# Designing an antibody Fv against a Planococcaceae cytosolic protein

The target is a cytosolic protein from Planococcaceae, or possibly one domain of it.

Target sequence: MKLINWSYAKRYNIKATFDEFPHVVVLFRQIGGYYFIYSMKGLTPEHVPGRREYVQMEYLLNKELGQLDAYLRRKSR

The site consists mainly of strands and their adjoining loops. It includes the stretch from Y8 to I14, with basic K10 and R11 and aromatic Y12, and a face bearing L27, R29, I31, F36 and Y38.

Starting Fv: VH: EVQLQQFGAELVKPGASVKISCKASGYNLNNLDIDWVKQSHGKSLEWIGDIDFRNGNTVYNQKFKGKATLTVDKSSSTAYMELRSLTSEDTAIYYCARYKDGALDHWGQGTSVTVSS VL: DIVMTQSPSSLSVSAGEKVTMSCKSSQSLYVESIDYNFLAWYQQKPGQPPKLLISGASTRQSGVPDRFTGSGSGTDFTLTISSVQAEDLAVYYCQNDDPDGITFGAGTKLELK

This is the structural model for those sequences.
């Protein structure tokens, strides 16, 4: 999975697209110094991200935006 | 720690404009998100909008579109709110506050705006 | 727009009593993936700016006495003061945060008898 594009959305949020889901716009919000997936638009019944793809999307965006350390520590709490 | 400095009072005439400042200081100024809140005397809090210091992007409460304009000056670490076409209904205290994790954790002291009737 | 409804509008209590106040949102504020509610509580004393008491529905801010407890999830939230003190006289506001903006409740005014 590759991050194709991202841009700023409303209120400190991020919109992103990923190569495995090219018609899906993923909205990320910030918490605790990292970004989490808040919602997705453009999902089809035939191609819905599973938990692994969900985590891959979060990993790639947080890495791209320099928040990977905070993201990786979210579970140690 | 983040500190937000506002100046105390503005007395203005109907139809004029006023520009209110909010000077930020403290840790991590490059990730500063500023929200503006109105409180009329004896009334609840109303969210006006917010501005991202990094890119100048703004979001407005629909009620305040055309009334309020939010800007930032990165070089002085100062956020501004301009209120235009003032009426007596704009008489209020205006707060700036720092947004973090779904909450406003630091507030300025507020600027009192009084529009003469 | 999300509507925040606080009740009661005012409370009159004696010092040392337990106080409970309600905040209800028209939409769920809970995000399951991070186990977090985007709800905050504020205290505002006369002549002062609001002060953040509780974030994430239940997380007490530094310096806030442990007699203040936030609870609830989804659409129904409660602020409890276990033993009211004179300095707790204020208006209490709840607040949501969603991608389109912030909404405050109308407030609950706490007074001493």
């Amino acid at each position: 999975m590759k991050l194709i594009n991202w841009s700023y959305a409303k209120r400190y949020n991020i919109k992103a697209t990923f190569d495995e889901f090219p018609h899906v716009v993923v909205l990320f919000r910030q918490i605790g110094g990292y970004y989490f997936i808040y919602s997705m638009k453009g999902l089809t019944p035939e191609h819905v991200p599973g938990r692994r793809e969900y985590v891959q999307m979060e990993y790639l965006l947080n890495k791209e935006l320099g928040q990977l350390d905070a993201y990786l520590r979210r579970k140690s709490r | 720690e983040v500190q937000l400095q506002q100046f105390g009072a503005e007395l203005v005439k109907p139809g004029a404009s006023v520009k209110i400042s909010c000077k930020a200081s403290g840790y991590n100024l490059n990730n500063l998100d500023i929200d503006w809140v109105k409180q009329s005397h004896g009334k609840s809090l109303e969210w006006i909008g917010d501005i991202d210091f990094r890119n100048g992007n703004t979001v407005y409460n629909q009620k305040f579109k055309g009334k309020a304009t939010l800007t930032v000056d990165k070089s002085s670490s100062t956020a501004y709110m301009e209120l235009r076409s003032l009426t007596s209904e704009d008489t209020a205290i205006y707060y700036c506050a720092r947004y973090k994790d779904g909450a406003l954790d630091h507030w300025g002291q507020g600027t009192s705006v009084t529009v003469s009737s | 727009d999300i509507v925040m409804t606080q009740s009661p509008s005012s409370l009159s209590v004696s010092a040392g009593e337990k106080v409970t106040m309600s905040c209800k949102s028209s939409q769920s504020l809970y995000v399951e993936s991070i186990d977090y509610n985007f709800l905050a509580w504020y205290q505002q004393k006369p002549g002062q700016p609001p002060k953040l008491l509780i974030s994430g529905a239940s997380t007490r801010q530094s310096g806030v006495p442990d007699r203040f407890t936030g609870s609830g999830s989804g659409t129904d939230f409660t602020l409890t003061i276990s033993s009211v003190q004179a300095e707790d006289l204020a208006v209490y506001y709840c607040q949501n945060d969603d991608p389109d903006g912030i909404t405050f409740g109308a407030g609950t005014k706490l007074e001493l008898k």

Binder residues are marked HC (heavy chain) or LC (light chain), and unmarked residues belong to the target. Numbering is sequential along each chain. All structures and binding outcomes here come from computation, not measurement.

## The loops around K10, R11 and Y12

Q: HC V59, in CDR-H2, rests against K10 and R11. How does HC V59Y stack up against the starting design?

A: Ahead of it in predicted binding, so the replacement is kept. Tyrosine touches the same residues, and backbone hydrogen bonds appear from HC I34 to Y12 and from LC D97 to R29. The broader ring may seat the interface more snugly.

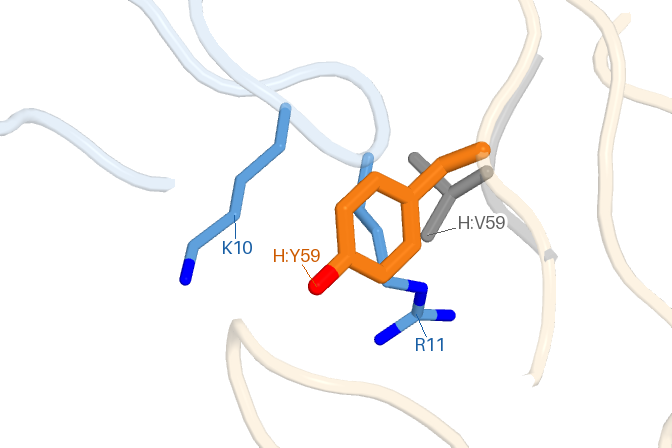
HC V59Y beside target K10 and R11, with the old side chain gray, the new one orange and target residues blue. Only one of the repeated predictions is pictured each time, with dashes for its possible hydrogen bonds; only those that persist from model to model count as bonds in the text.

Q: LC D100, in CDR-L3, forms a salt bridge with K10. Would switching to LC D100Y improve binding?

A: No, it is a predicted setback. Tyrosine lies against K10, but the charge pairing is gone, and packing apparently cannot make up for it.

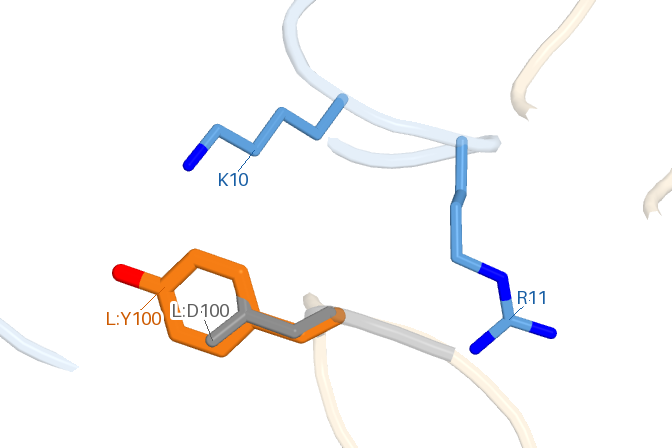
LC D100Y with target K10 and R11.

Q: HC D50, in CDR-H2, forms a salt bridge with R11 and touches Y12. How should HC D50Y rank against the best design so far?

A: Far below it in predicted binding. Tyrosine touches R11 and hydrogen-bonds to its backbone, and HC D33 picks up a salt bridge to R11. However, HC I34 and HC D35 lose their hydrogen bonds to Y12, and HC W47 loses contact with R11. A bulky, neutral ring probably disrupts a pocket suited to a small acid.

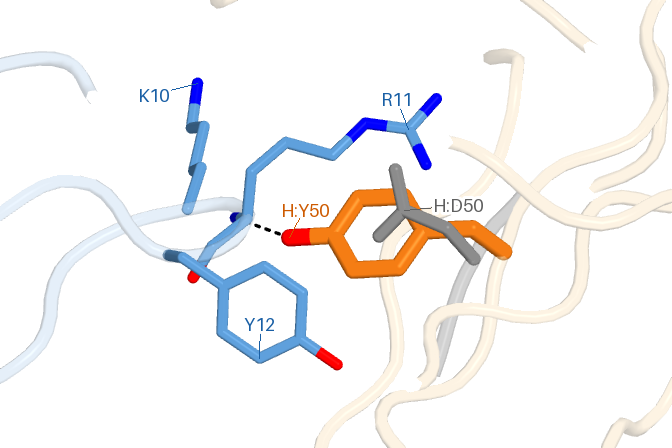
HC D50Y with target K10, R11 and Y12.

Q: HC D33, in CDR-H1, sits against Y12. How does HC D33G compare with the best design so far?

A: It comes out ahead in predicted binding and is carried forward. Glycine hardly reaches Y12, while HC R54 gains a hydrogen bond to Y35. Removing the side chain may give Y12 room and avoid burying a charge beside its ring.

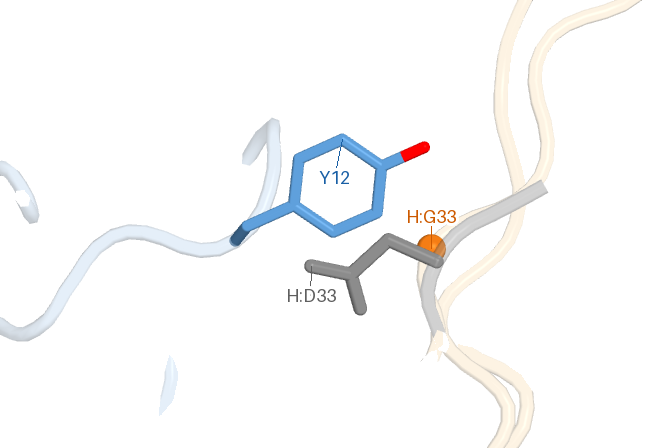
HC D33G with target Y12.

## The I31 patch and the R11 pocket

Q: In CDR-L1, LC Y36 touches I31, and LC F38 lies against R29, I31 and F36. Would LC Y36I together with LC F38W improve binding?

A: No, the pair is predicted to be a lateral change and is not kept. Both new side chains retain the old partners, suggesting that this largely nonpolar patch accepts other hydrophobic shapes. Hydrogen bonds appear from HC R54 to the Y12 backbone and from HC Y99 to R29, with no clear benefit.

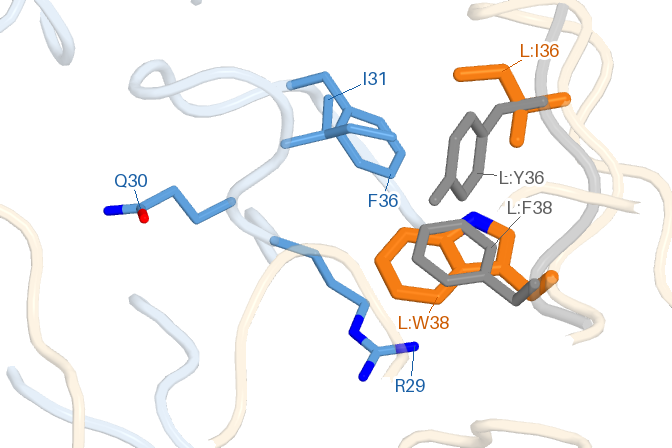
LC Y36I and LC F38W with target R29, Q30, I31 and F36.

Q: HC D50 pairs with R11 and touches Y12, and HC Y99, in CDR-H3, also touches Y12. Where does HC D50I with HC Y99R rank?

A: Far below the best design so far in predicted binding. The variant has no reliable modelled placement, so its contacts cannot be read. Removing an acid and adding a positive charge near R11 is plausibly unfavorable, but the two effects cannot be separated.

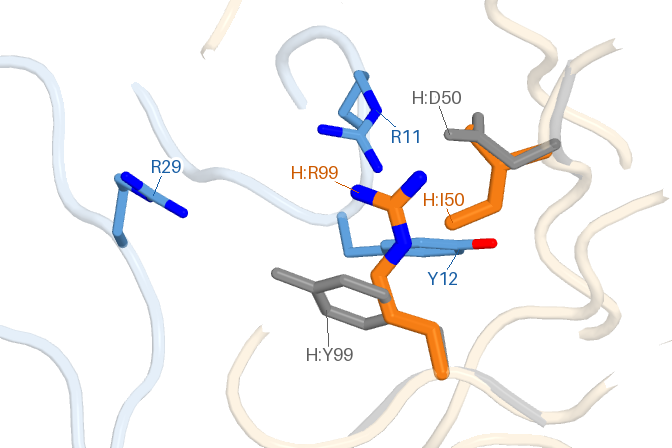
HC D50I and HC Y99R laid onto the earlier design's pose, with target R11, Y12 and R29.

Q: LC I102, in CDR-L3, only grazes R11. How does LC I102Q stack up?

A: Roughly level in predicted binding, so isoleucine stays. Glutamine is just as marginal to R11, although neighboring LC G101 gains a backbone hydrogen bond to that arginine. Neither side chain seems to contribute much directly.

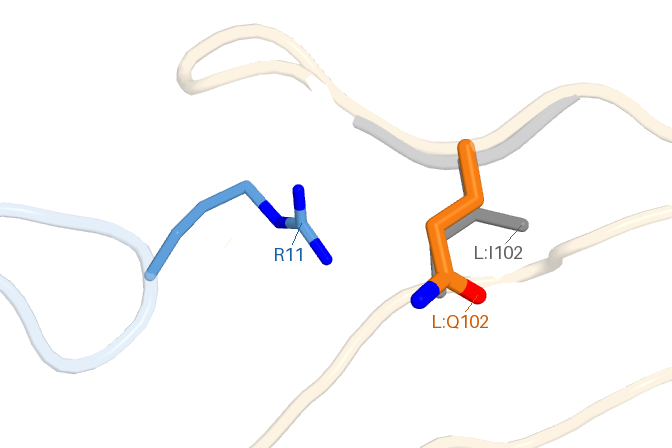
LC I102Q with target R11.

Q: LC I34, in CDR-L1, contacts I31 and F36. Would LC I34F be an improvement?

A: No, the predicted change is lateral. Phenylalanine keeps both partners and also reaches Y34. New hydrogen bonds elsewhere include one from LC S33 to the I37 backbone. Isoleucine may already cover the useful nonpolar surface, and it stays.

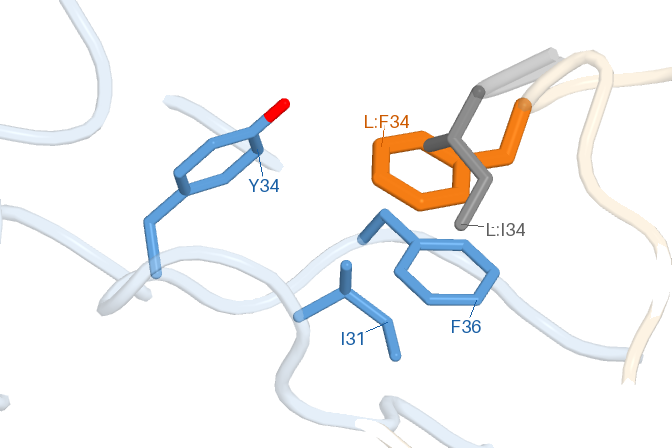
LC I34F with target I31, Y34 and F36.

## The strand face and the surroundings of Y12

Q: LC P99, in CDR-L3, nestles against L27, R29 and Y38. How should LC P99W be ranked?

A: Level with the best design so far in predicted binding, so it is not adopted. Tryptophan keeps those partners and extends to A9, K10 and N13. The contacts do not explain why this wider footprint brings no gain.

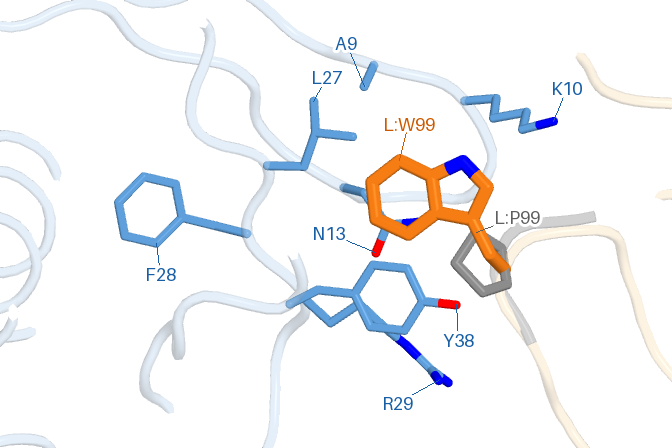
LC P99W with target A9, K10, N13, L27, F28, R29 and Y38.

Q: HC R54, in CDR-H2, leans on Y8 and hydrogen-bonds to Y35. How does HC R54H compare?

A: Predicted binding is roughly level, and arginine stays. The shorter histidine only brushes Y8 and lacks the bond to Y35, which suggests these contacts are not essential.

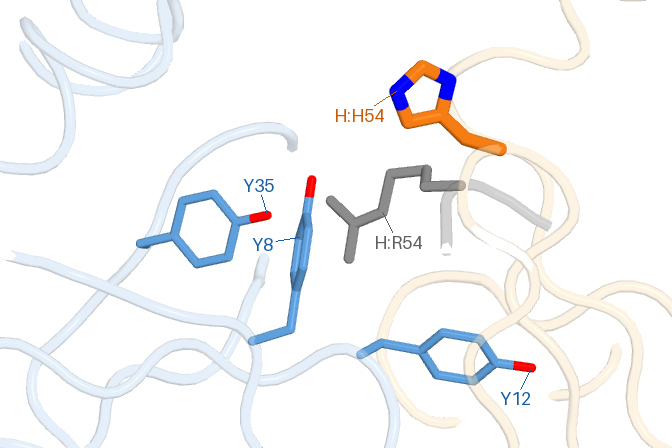
HC R54H with target Y8, Y12 and Y35.

Q: HC R54 meets Y8 and Y35, while LC F38 covers R29, I31 and F36. Would HC R54L plus LC F38D improve binding?

A: No, a large setback is predicted, and the variant's position on the target is too uncertain to assign contacts. Since HC 54 tolerates histidine, suspicion falls on placing a small acid against hydrophobic I31 and F36. Neither replacement is tested alone, so this remains an inference.

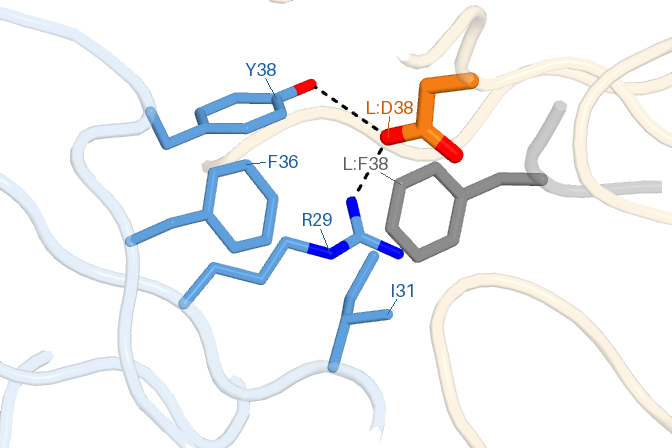
LC F38D with target R29, I31, F36 and Y38.

Q: HC G33 is scarcely in contact with Y12, and LC I102 only skims R11. Where does HC G33W with LC I102L rank?

A: Below the best design so far in predicted binding. Tryptophan presses on Y12 and Q30, while leucine remains marginal to R11. The HC I34 backbone bond to Y12, the HC D35 salt bridge to R11 and the HC R54 contact with Y8 all disappear. Crowding by tryptophan would fit the earlier benefit of glycine, though leucine may play a part.

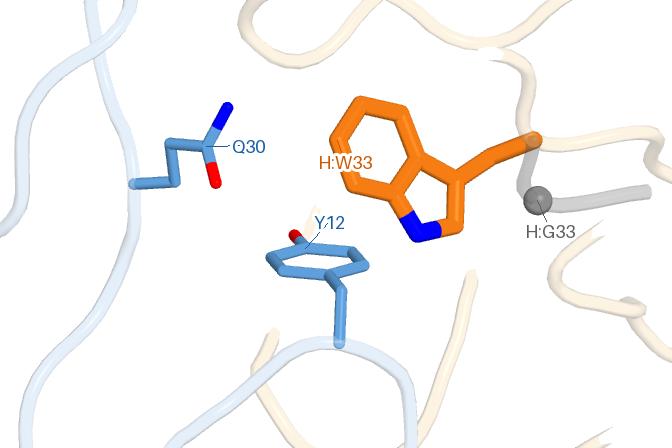
HC G33W with target Y12 and Q30.

Q: LC P99 sits against L27, R29 and Y38. How does LC P99E stack up?

A: Roughly level in predicted binding, so proline stays. Glutamate makes only glancing contact with R11, Y38 and K41 and forms no salt bridge. The hydrogen bonds from HC R54 to the Y12 backbone and from HC Y99 to R29 reappear. With tryptophan also level, this position seems permissive.

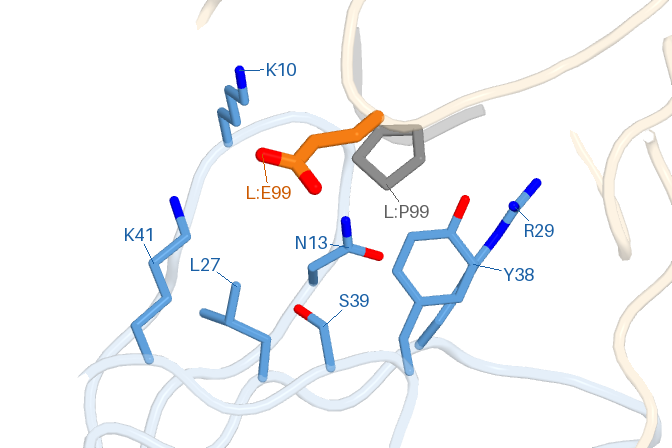
LC P99E with target K10, N13, L27, R29, Y38, S39 and K41.

## The Y8 edge, R11 and the periphery

Q: HC N57, in CDR-H2, just reaches Y8, and LC I102 just reaches R11. Would HC N57L with LC I102T improve binding?

A: Yes, an improvement is predicted, and both replacements are carried forward. Leucine settles on Y8 and A9, and threonine on R11. HC Y99 also gains contact with R11 as HC Y59 loses it, and LC D98 trades its backbone bond to R11 for a hydrogen bond to Y38. Leucine plausibly suits the nonpolar edge, and compact threonine may fit better beside R11, but neither can be credited alone.

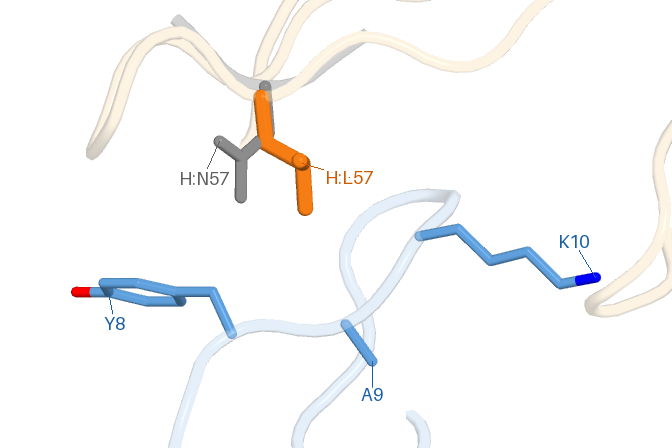
HC N57L with target Y8, A9 and K10.

Q: HC Y99 now lies against both R11 and Y12. How should HC Y99S be ranked?

A: Below the best design so far in predicted binding. Serine still touches Y12 but not R11, which instead gains contacts with HC Y59 and the backbones of LC D98 and LC G101. These apparently cannot substitute for a broad ring lining the pocket.

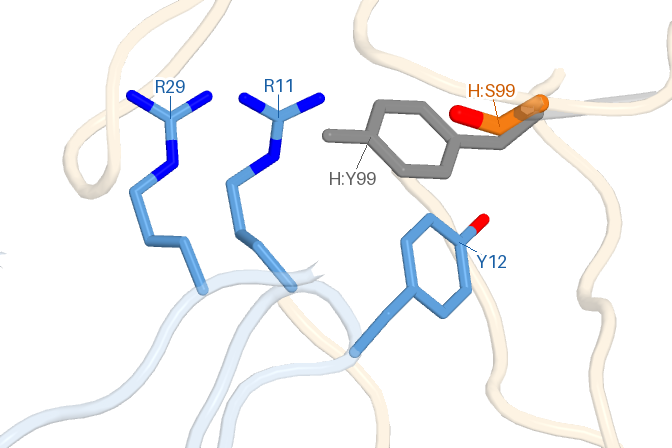
HC Y99S with target R11, Y12 and R29.

Q: LC Y30, in CDR-L1, has no consistent contact with the target. How does LC Y30H compare?

A: It is roughly level in predicted binding and is not kept. Histidine finds no lasting partner either, which probably explains the indifference.

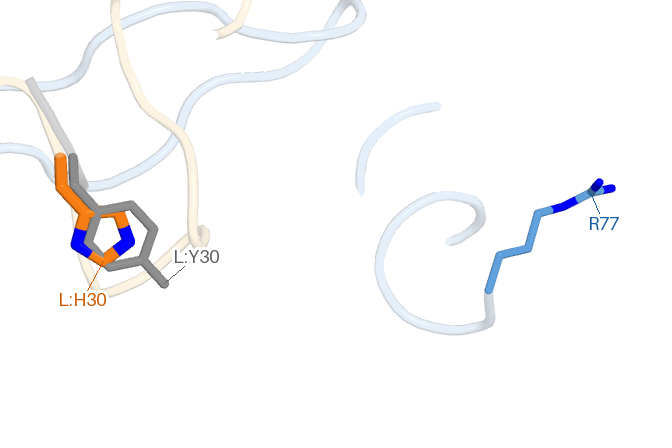
LC Y30H with target R77.

Q: HC N55, in CDR-H2, touches Y8. Would HC N55Y improve binding?

A: No, it is a predicted setback. Tyrosine still meets Y8, and HC Y59 regains R11, but HC R54 loses Y8 and Y35, and HC L57 loses A9. The larger ring may push its loop neighbors out of place.

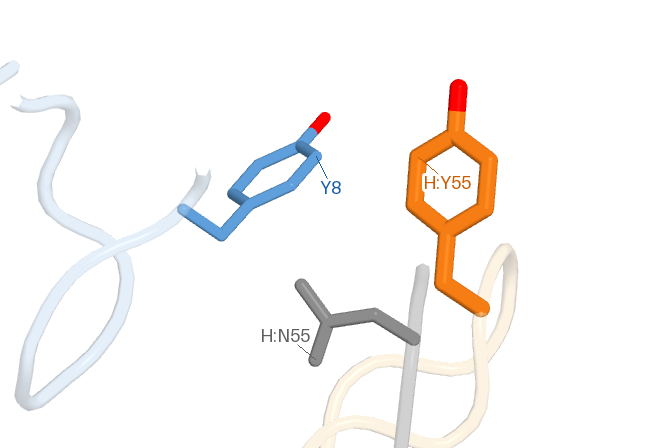
HC N55Y with target Y8.

## The whole interface

The best design overall carries HC D33G, HC N57L, HC V59Y and LC I102T. It is predicted to bind far better than the starting design, with a confidently modelled interface.

Final Fv: VH: EVQLQQFGAELVKPGASVKISCKASGYNLNNLGIDWVKQSHGKSLEWIGDIDFRNGLTYYNQKFKGKATLTVDKSSSTAYMELRSLTSEDTAIYYCARYKDGALDHWGQGTSVTVSS VL: DIVMTQSPSSLSVSAGEKVTMSCKSSQSLYVESIDYNFLAWYQQKPGQPPKLLISGASTRQSGVPDRFTGSGSGTDFTLTISSVQAEDLAVYYCQNDDPDGTTFGAGTKLELK

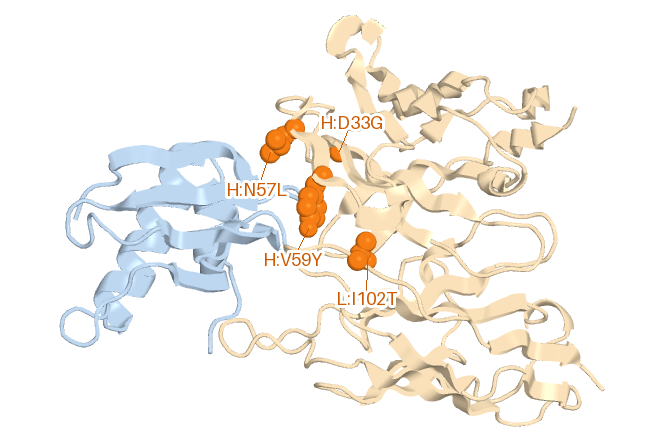
The whole final complex, with the target pale blue, the binder pale orange and side chains that differ from the start as orange spheres.

The predictions favor acids facing the target's basic residues: HC D35 and HC D50 at R11, LC D97 at R11 and R29, and LC D100 at K10. Of these, only HC D50 and LC D100 are varied, and tyrosine weakens predicted binding at both. Around the same loop, the models prefer aromatic rings at HC 59 and HC 99, and room for Y12 from glycine at HC 33.

At the Y8 edge, the predictions favor asparagine over tyrosine at HC 55, and leucine at HC 57 in combination with threonine at LC 102. The I31 and F36 patch appears to want hydrophobic cover from LC 34, LC 36 and LC 38, with some freedom of shape. LC 30, LC 99 and HC 54 tolerate the single replacements tried.

The predictions argue against removing the tested salt bridges, shrinking HC Y99 or adding bulk at HC 50 or HC 55. Less certainly, because the evidence comes from paired replacements, they also argue against bulk at HC 33, positive charge at HC 99 and an acid at LC 38.